User: I have a nanobody and its target, the pilus assembly protein TadE from Allocatelliglobosispora scoriae. How does the starting design sit?

Target: MMLLMFGLTSVVAVTRQLRCLDAARDVALAVARGEDPPTLPAGSSVRISRDGDQVVAVVSAAVSLPGGRLPELTVTARATAAVEVSDSGRGSST

Starting design: QVQLQESGGGLVQAGGSLRLSCAASGNISSTKLMGWYRQAPGKEREFVAAISSSGGTLYADSVKGRFTISRDNAKNTVYLQMNSLKPEDTAVYYCASNLFYYWGQGTQVTVSS

The two are predicted to dock like this:
Amino acid sequence: MMLLMFGLTSVVAVTRQLRCLDAARDVALAVARGEDPPTLPAGSSVRISRDGDQVVAVVSAAVSLPGGRLPELTVTARATAAVEVSDSGRGSST
Amino acid sequence: QVQLQESGGGLVQAGGSLRLSCAASGNISSTKLMGWYRQAPGKEREFVAAISSSGGTLYADSVKGRFTISRDNAKNTVYLQMNSLKPEDTAVYYCASNLFYYWGQGTQVTVSS
């Protein structure tokens, strides 16, 4: 019985982590290129900053089990993307 | 160099509305993506919303459905319409330019219960 709850919690947490990672990557890339930002996963938060020539995006989300009886877990993903300097639009056009 | 000037902050009761403005001047080529951050006392700076020059928007989940970001490209001005304000929205709101190089001085928003 406890193994099923542990397994379910693990699957939910991994799924949310992957969604946060995808979102963080998409946000960082969009910001670094000055493009339209992506839609964030529901229930997520985002932090955007710049570290030198890189944009850093951190996406966090709370994870709750179906039924909402257990304490929330917070999953966090971080991604970076190289800034295209405003002097160009010289980036790849492919 | 981009110069950013925020306005529209103030004191409002919970459930009320405010509209913030951010006028950008100078090298406007760096304003492709503009946005708002906020910082409440004792908390880290928090992303609120962003809008691209083509109108694509991004919202923090805590404000989605209550806040609307918009821009007027002719005036190079970004607006944040804040509705259904809550005491937890109390913060200094900063306008930020593309790539987060430039931030304004901030405008205080205080929501009383």
């Amino acid at each position: 019985m406890m193994l099923l709850m542990f397994g379910l919690t693990s699957v939910v947490a991994v799924t949310r982590q992957l969604r946060c990672l995808d979102a963080a990557r998409d946000v960082a890339l969009a910001v670094a290129r000055g493009e339209d930002p992506p839609t964030l996963p529901a229930g997520s938060s985002v932090r955007i900053s710049r570290d030198g020539d890189q944009v850093v995006a951190v996406v966090s989300a709370a994870v709750s089990l179906p039924g909402g009886r257990l304490p929330e877990l917070t999953v966090t993903a971080r991604a970076t993307a190289a800034v295209e300097v405003s002097d160009s639009g010289r980036g790849s056009s492919t | 160099q981009v110069q950013l000037q925020e306005s529209g902050g103030g004191l409002v009761q919970a459930g009320g509305s405010l509209r913030l403005s951010c006028a950008a001047s100078g090298n406007i080529s760096s304003t492709k993506l503009m946005g708002w951050y906020r910082q409440a006392p004792g908390k880290e700076r928090e992303f609120v919303a962003a809008i691209s020059s083509s109108g694509g928007t991004l919202y923090a989940d805590s404000v989605k459905g209550r806040f609307t970001i918009s821009r007027d490209n002719a005036k190079n001005t970004v607006y944040l319409q804040m509705n259904s304000l809550k005491p937890e929205d109390t913060a200094v709101y900063y306008c930020a330019s593309n790539l987060f190089y430039y931030w304004g001085q901030g405008t205080q928003v205080t929501v009383s219960s």

Reply: It has no reliably predicted position on TadE. All structures and binding effects here are computed, not measured. Numbering runs sequentially along each chain, without an antibody scheme.

User: Is L58V, in the binder's CDR2, worth synthesizing for tighter binding?

Reply: No, it is predicted to bind worse. Valine shortens the hydrophobic side chain, but neither version docks convincingly, so contacts cannot explain the loss.

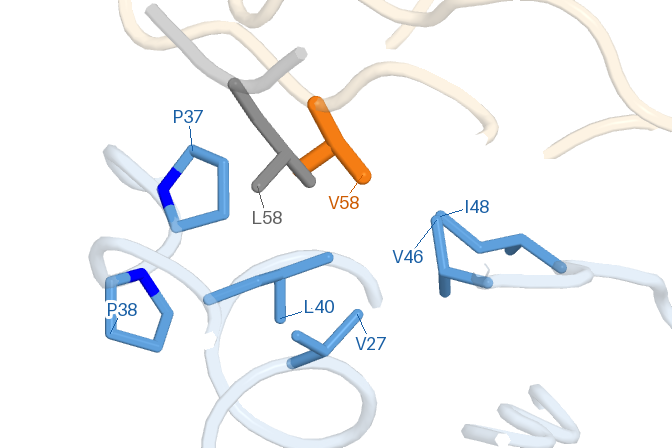
L58V near target P37, L40 and I48, with the old side chain gray, the new one orange and target residues blue. These views use one predicted model apiece and draw its polar contacts as dashes; a bond that most other predictions lack is treated as absent in the text.

User: Would L33I, in CDR1, loosen the grip?

Reply: No, the predicted grip stays about the same. Isoleucine rests against target V31 and G34, but that brings no clear advantage, so the start remains the working design.

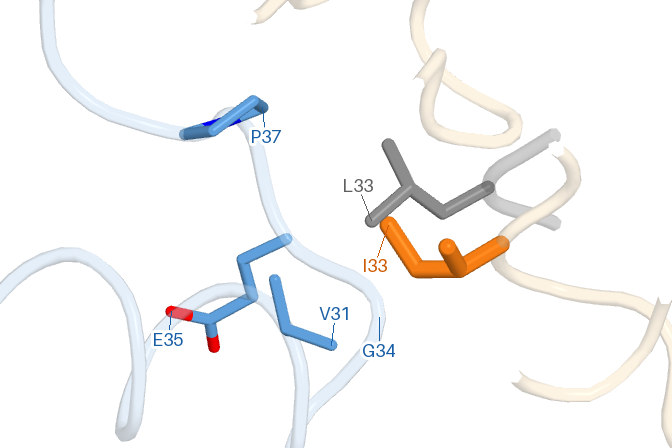
L33I beside target V31, G34 and E35.

User: What is the net effect of S52I+G56L in CDR2?

Reply: A predicted loss. Two small residues become bulky and hydrophobic, yet the binder still finds no settled position. Neither substitution can be blamed individually.

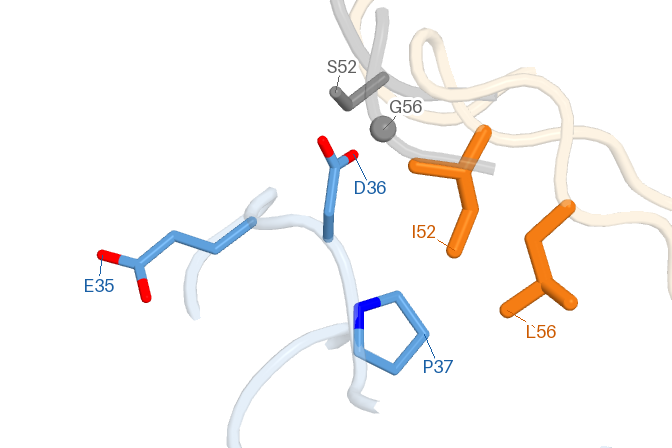
S52I+G56L near target E35, D36 and P37.

User: Does G56D hurt binding?

Reply: Yes, in the prediction. Aspartate adds charge and restricts a flexible backbone position, though with the placement uncertain before and after, the cause is unclear.

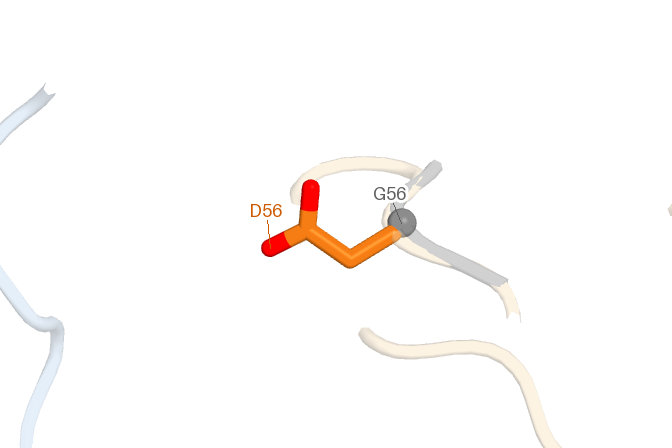
G56D, with the old binder laid onto the new pose and no target residue close enough to draw.

User: Is Y59I, also in CDR2, a better binder than the working design?

Reply: No, they are predicted to be on par. Isoleucine only grazes target V46, apparently too little to matter, and it is not kept.

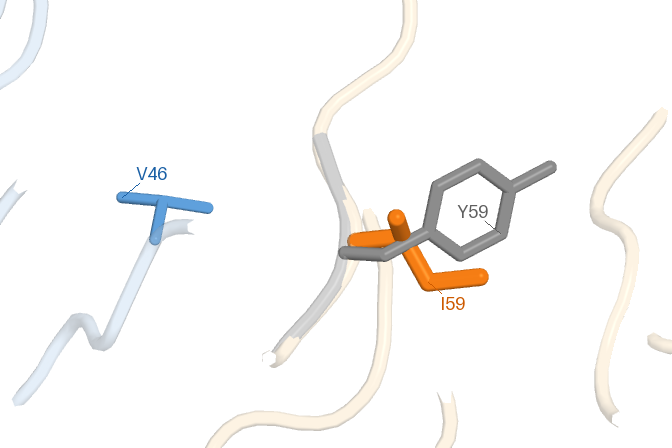
Y59I near target V46, with the old binder laid onto the new pose.

User: Would I regret ordering L33Y?

Reply: No, it improves predicted binding and becomes the working design. Where leucine had no defined placement, tyrosine lies against target V31, G34 and E35 and hydrogen-bonds to the E35 backbone. Its ring can cover the exposed surface around a glycine, while its hydroxyl offers a polar anchor that leucine and isoleucine lack.

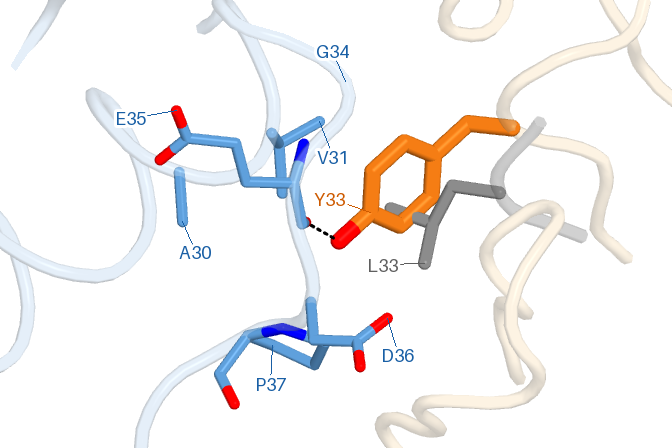
L33Y beside target V31, G34 and E35.

User: Is Y33D worth making?

Reply: No, it is predicted to bind worse. Tyrosine's contacts with target V31, G34 and E35 give way to an uncertain placement. Aspartate is likely too short to cover that patch, and its charge may be unwelcome near target E35 and D36.

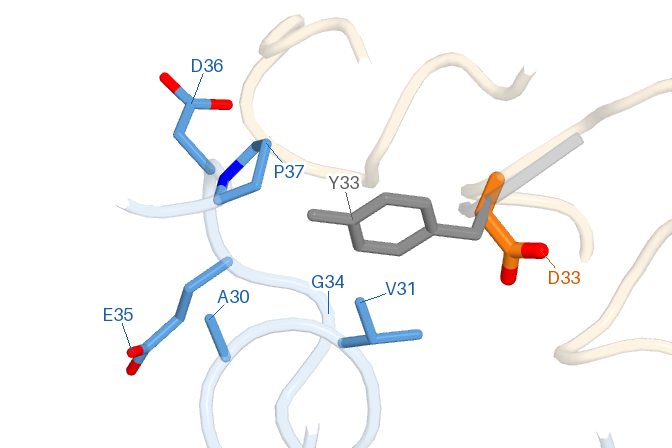
Y33D laid onto the earlier pose, near target V31, G34, E35 and D36.

User: Would L58F lose grip on the target?

Reply: Yes, the predicted grip loosens sharply. In the working design, L58 nestles against target P37, L40 and I48; with phenylalanine, the binder no longer docks reliably. Since valine also fared worse earlier, this hydrophobic patch seems to favor leucine's size and shape.

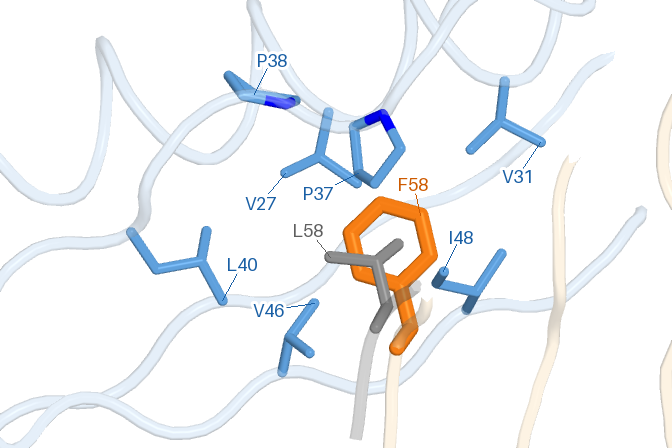
L58F among target P37, L40 and I48.

User: What is the net effect of L99R+Y102R in CDR3?

Reply: A large predicted loss, with no dependable pose left. Binder L99 had touched target V31, A32, V55 and V83, while Y102 had no persistent contact. A long cation plausibly suits that nonpolar patch poorly, especially near target R50, but the trial does not separate the two arginines.

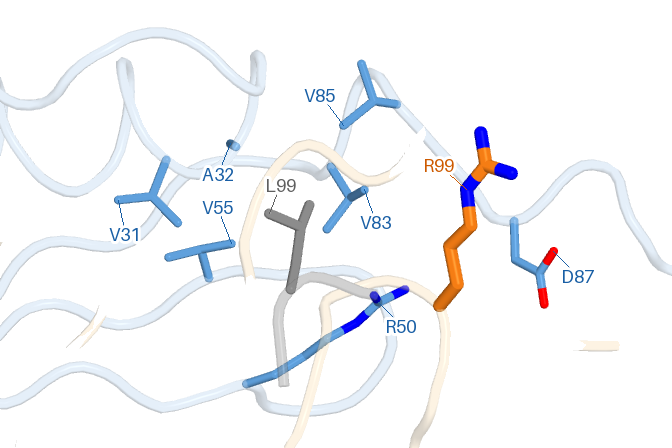
L99R laid onto the earlier pose, near target V31, R50, V55 and V83.

User: Does Y102A alone hurt?

Reply: Yes, predicted binding weakens. Neither side chain holds a contact with the target, but the binder shifts. Its Y37 loses a hydrogen bond to the target I48 backbone, and its N98 and Y101 lose hold of target R50. New contacts, from binder Y33, S52 and F100 to target P37, D36 and R50 respectively, do not compensate. Y102 may support the loop's shape.

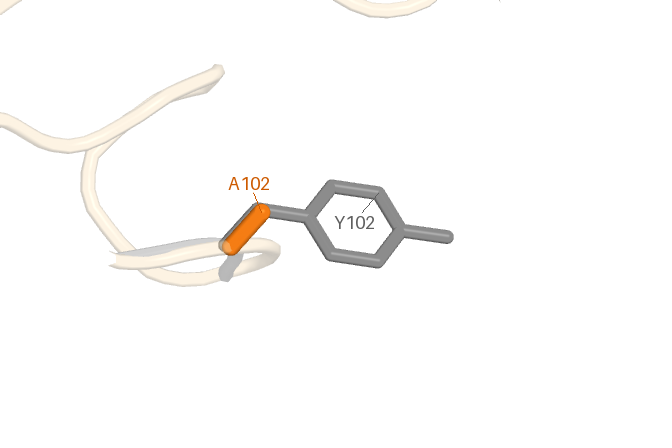
Y102A, with the old binder laid onto the new pose and no target residue close enough to draw.

User: Is T31N+N98D, spanning CDR1 and CDR3, a better binder?

Reply: Yes, it is predicted to be, and both substitutions join the working design. Binder position 31 has no lasting contact either way, and position 98 keeps its backbone hydrogen bond to target R50. A negative charge near that arginine could help, but the contacts neither explain the gain nor show which substitution earns it.

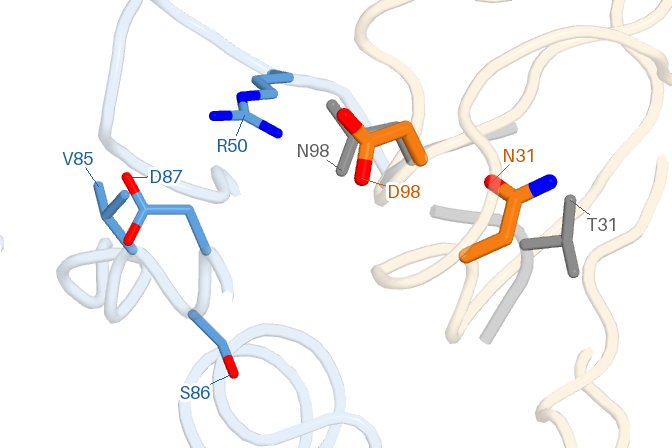
T31N+N98D, with target R50, V85, S86 and D87.

User: Would I regret ordering Y33M+S52K?

Reply: Probably; predicted binding gets much worse, and the pose becomes uncertain. Methionine gives up the ring and hydroxyl that engaged the target around G34 and E35. Lysine replaces a serine that hydrogen-bonded to target D36. Although its charge complements aspartate, it may be too long here. Either change could be responsible.

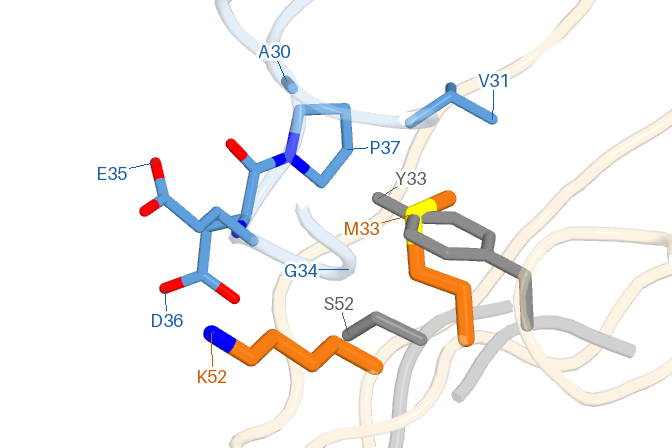
Y33M+S52K near target V31, G34, E35 and D36.

User: Is L99T worth synthesizing?

Reply: Yes, it is predicted to bind far better and is carried forward. Threonine keeps leucine's contact with target V31 and the backbone hydrogen bond to target R50, while dropping the contact with target V83. The contacts alone do not explain such a gain. Perhaps a compact, uncharged, beta-branched residue lets the loop sit more comfortably against the strand carrying R50.

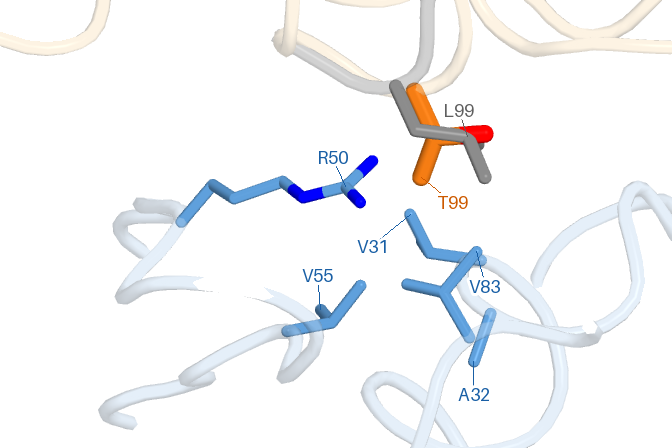
L99T near target V31, R50 and V83.

User: Would G56D loosen the grip of this working design?

Reply: Yes, severely, according to the prediction. The backbone of binder G56 hydrogen-bonds to target D36; with aspartate, that contact disappears and the binder shifts. Repulsion between the aspartates or a need for glycine's flexibility could explain it, and both fit the earlier G56D loss.

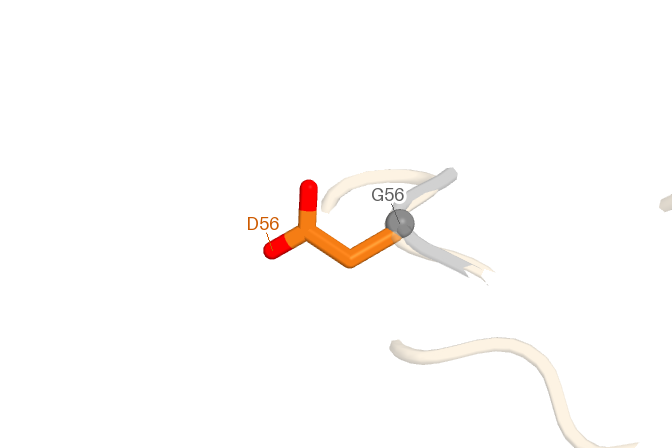
G56D, with the old binder laid onto the new pose and no target residue within drawing range.

User: What is the net effect of T57D+Y101Q, in CDR2 and CDR3?

Reply: A large loss in predicted binding. The binder moves, and its residue 57 trades a faint contact with target P37 for one with target L21. Binder Y101 had lain against target R50 and R90, whereas glutamine holds neither. The working design's salt bridge from D98 to target R90 also goes. Aromatic rings pair well with arginines, so losing this one may contribute, though T57D could too.

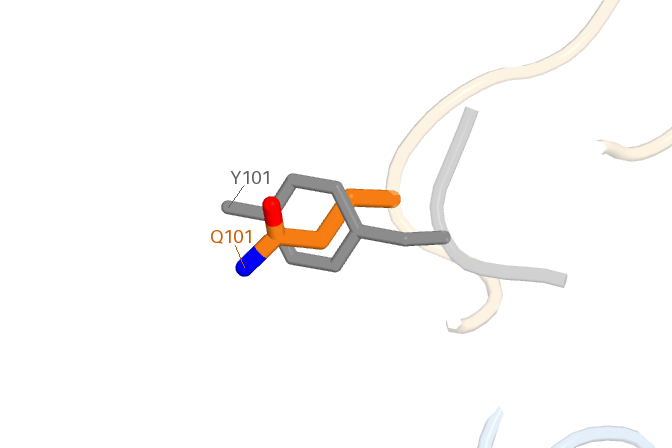
Y101Q, with the old binder laid onto the new pose and no target residue close enough to draw.

User: Does S52H+Y101Q hurt binding?

Reply: Yes, it is predicted to. Histidine keeps serine's hydrogen bond to target D36, adds one to the G34 backbone and leans on E35, D36 and P37. Binder Y33, L58 and F100 also gain contacts, with target P37, L40 and V31 respectively. But Q101 touches only target R50, and the salt bridge from binder D98 to target R90 breaks again. The extra contacts may not repay losing R90; histidine's own effect remains unknown.

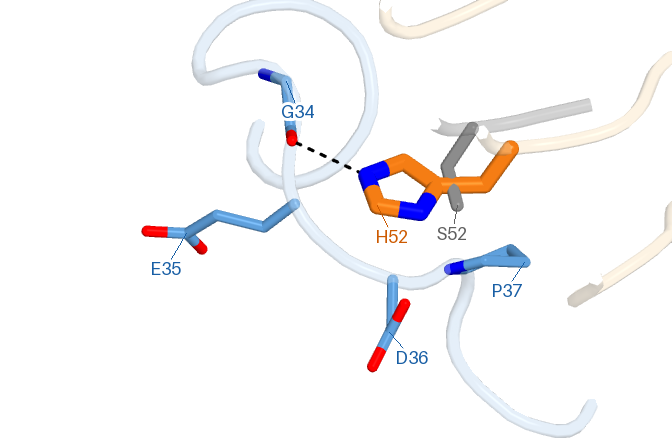
S52H beside target G34, E35, D36 and P37.

User: Is Y33L+Y101E a better binder than the working design?

Reply: No, it is predicted to be much poorer. Leucine retains only target V31, losing G34, E35 and the hydrogen bond. Glutamate might seem a natural partner for arginines, yet it merely brushes target R50 and misses R90. Binder D98 loses its salt bridge too, and a new contact between binder L58 and target L40 does not offset the combined damage.

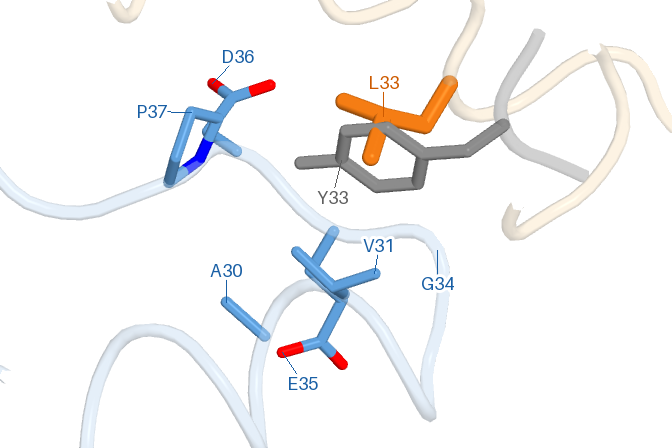
Y33L near target V31, G34 and E35.

User: Would I regret ordering Y33F+Y102E?

Reply: Probably; predicted binding falls steeply. Phenylalanine still covers target V31, G34 and E35 and reaches P37, but has no hydroxyl to bond with the E35 backbone. Binder position 102 remains off the target, yet the bridge from binder D98 to target R90 is lost. The missing hydroxyl, a disturbed CDR3 or both could be responsible.

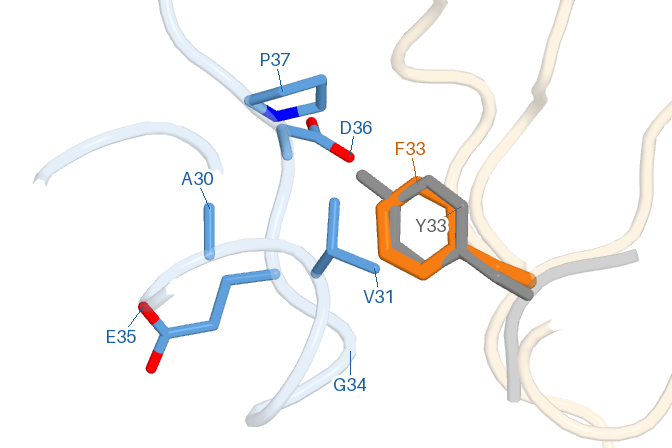
Y33F beside target V31, G34, E35 and P37.

User: Is N31L+Y33I worth making?

Reply: No, it is expected to bind far worse, and its placement is unreliable. Binder N31 had only skimmed target G34, while Y33 supplied broad contact and a hydrogen bond. Losing tyrosine is the likelier cause, although this pair does not isolate it.

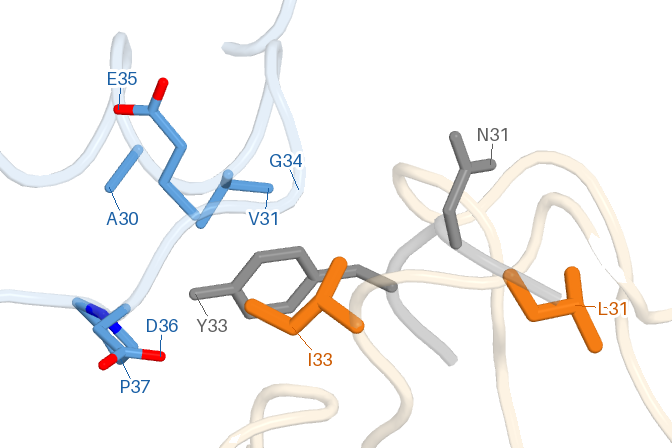
N31L+Y33I, with target V31, G34, E35 and D36.

User: Which design comes out best, and what does this target want?

Reply: The best is T31N+L33Y+N98D+L99T, predicted to bind far better than the start, with a confidently modelled interface.

Final design: QVQLQESGGGLVQAGGSLRLSCAASGNISSNKYMGWYRQAPGKEREFVAAISSSGGTLYADSVKGRFTISRDNAKNTVYLQMNSLKPEDTAVYYCASDTFYYWGQGTQVTVSS

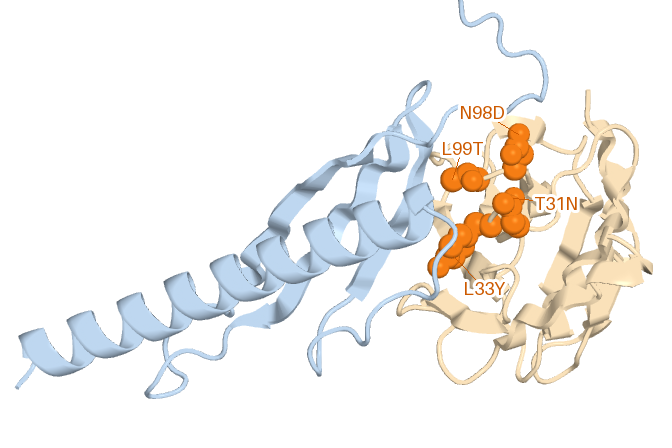
The final complex, with the target pale blue, the binder pale orange and the side chains that differ from the start as orange spheres.

Along the target's stretch from V31 to P37, the predictions favor tyrosine at binder position 33, providing both a ring and a hydrogen bond to the E35 backbone. They also favor keeping the small CDR2 residues S52, S54 and G56, which hydrogen-bond to target D36.

Target I48 anchors a largely hydrophobic patch. Binder L58 fits between it and target P37, and binder Y37, F47 and F100 also meet it, with Y37 bonding to its backbone. Binder D61 rests against target S45. Of these positions, only 58 was varied, and leucine is preferred.

Around target R50 and R90, the favored CDR3 has an acidic D98 for the salt bridge, a compact T99 and an aromatic Y101, with the backbones of 98 and 99 bonding to R50.

The predictions argue against aspartate at binder positions 33 or 56, valine or phenylalanine at 58, and trimming Y102 even though it lacks direct contact. Charged replacements at 99, 101 and 102 also fare badly, though only tested alongside other substitutions. Preserving the predicted anchors appears to matter more than adding contacts.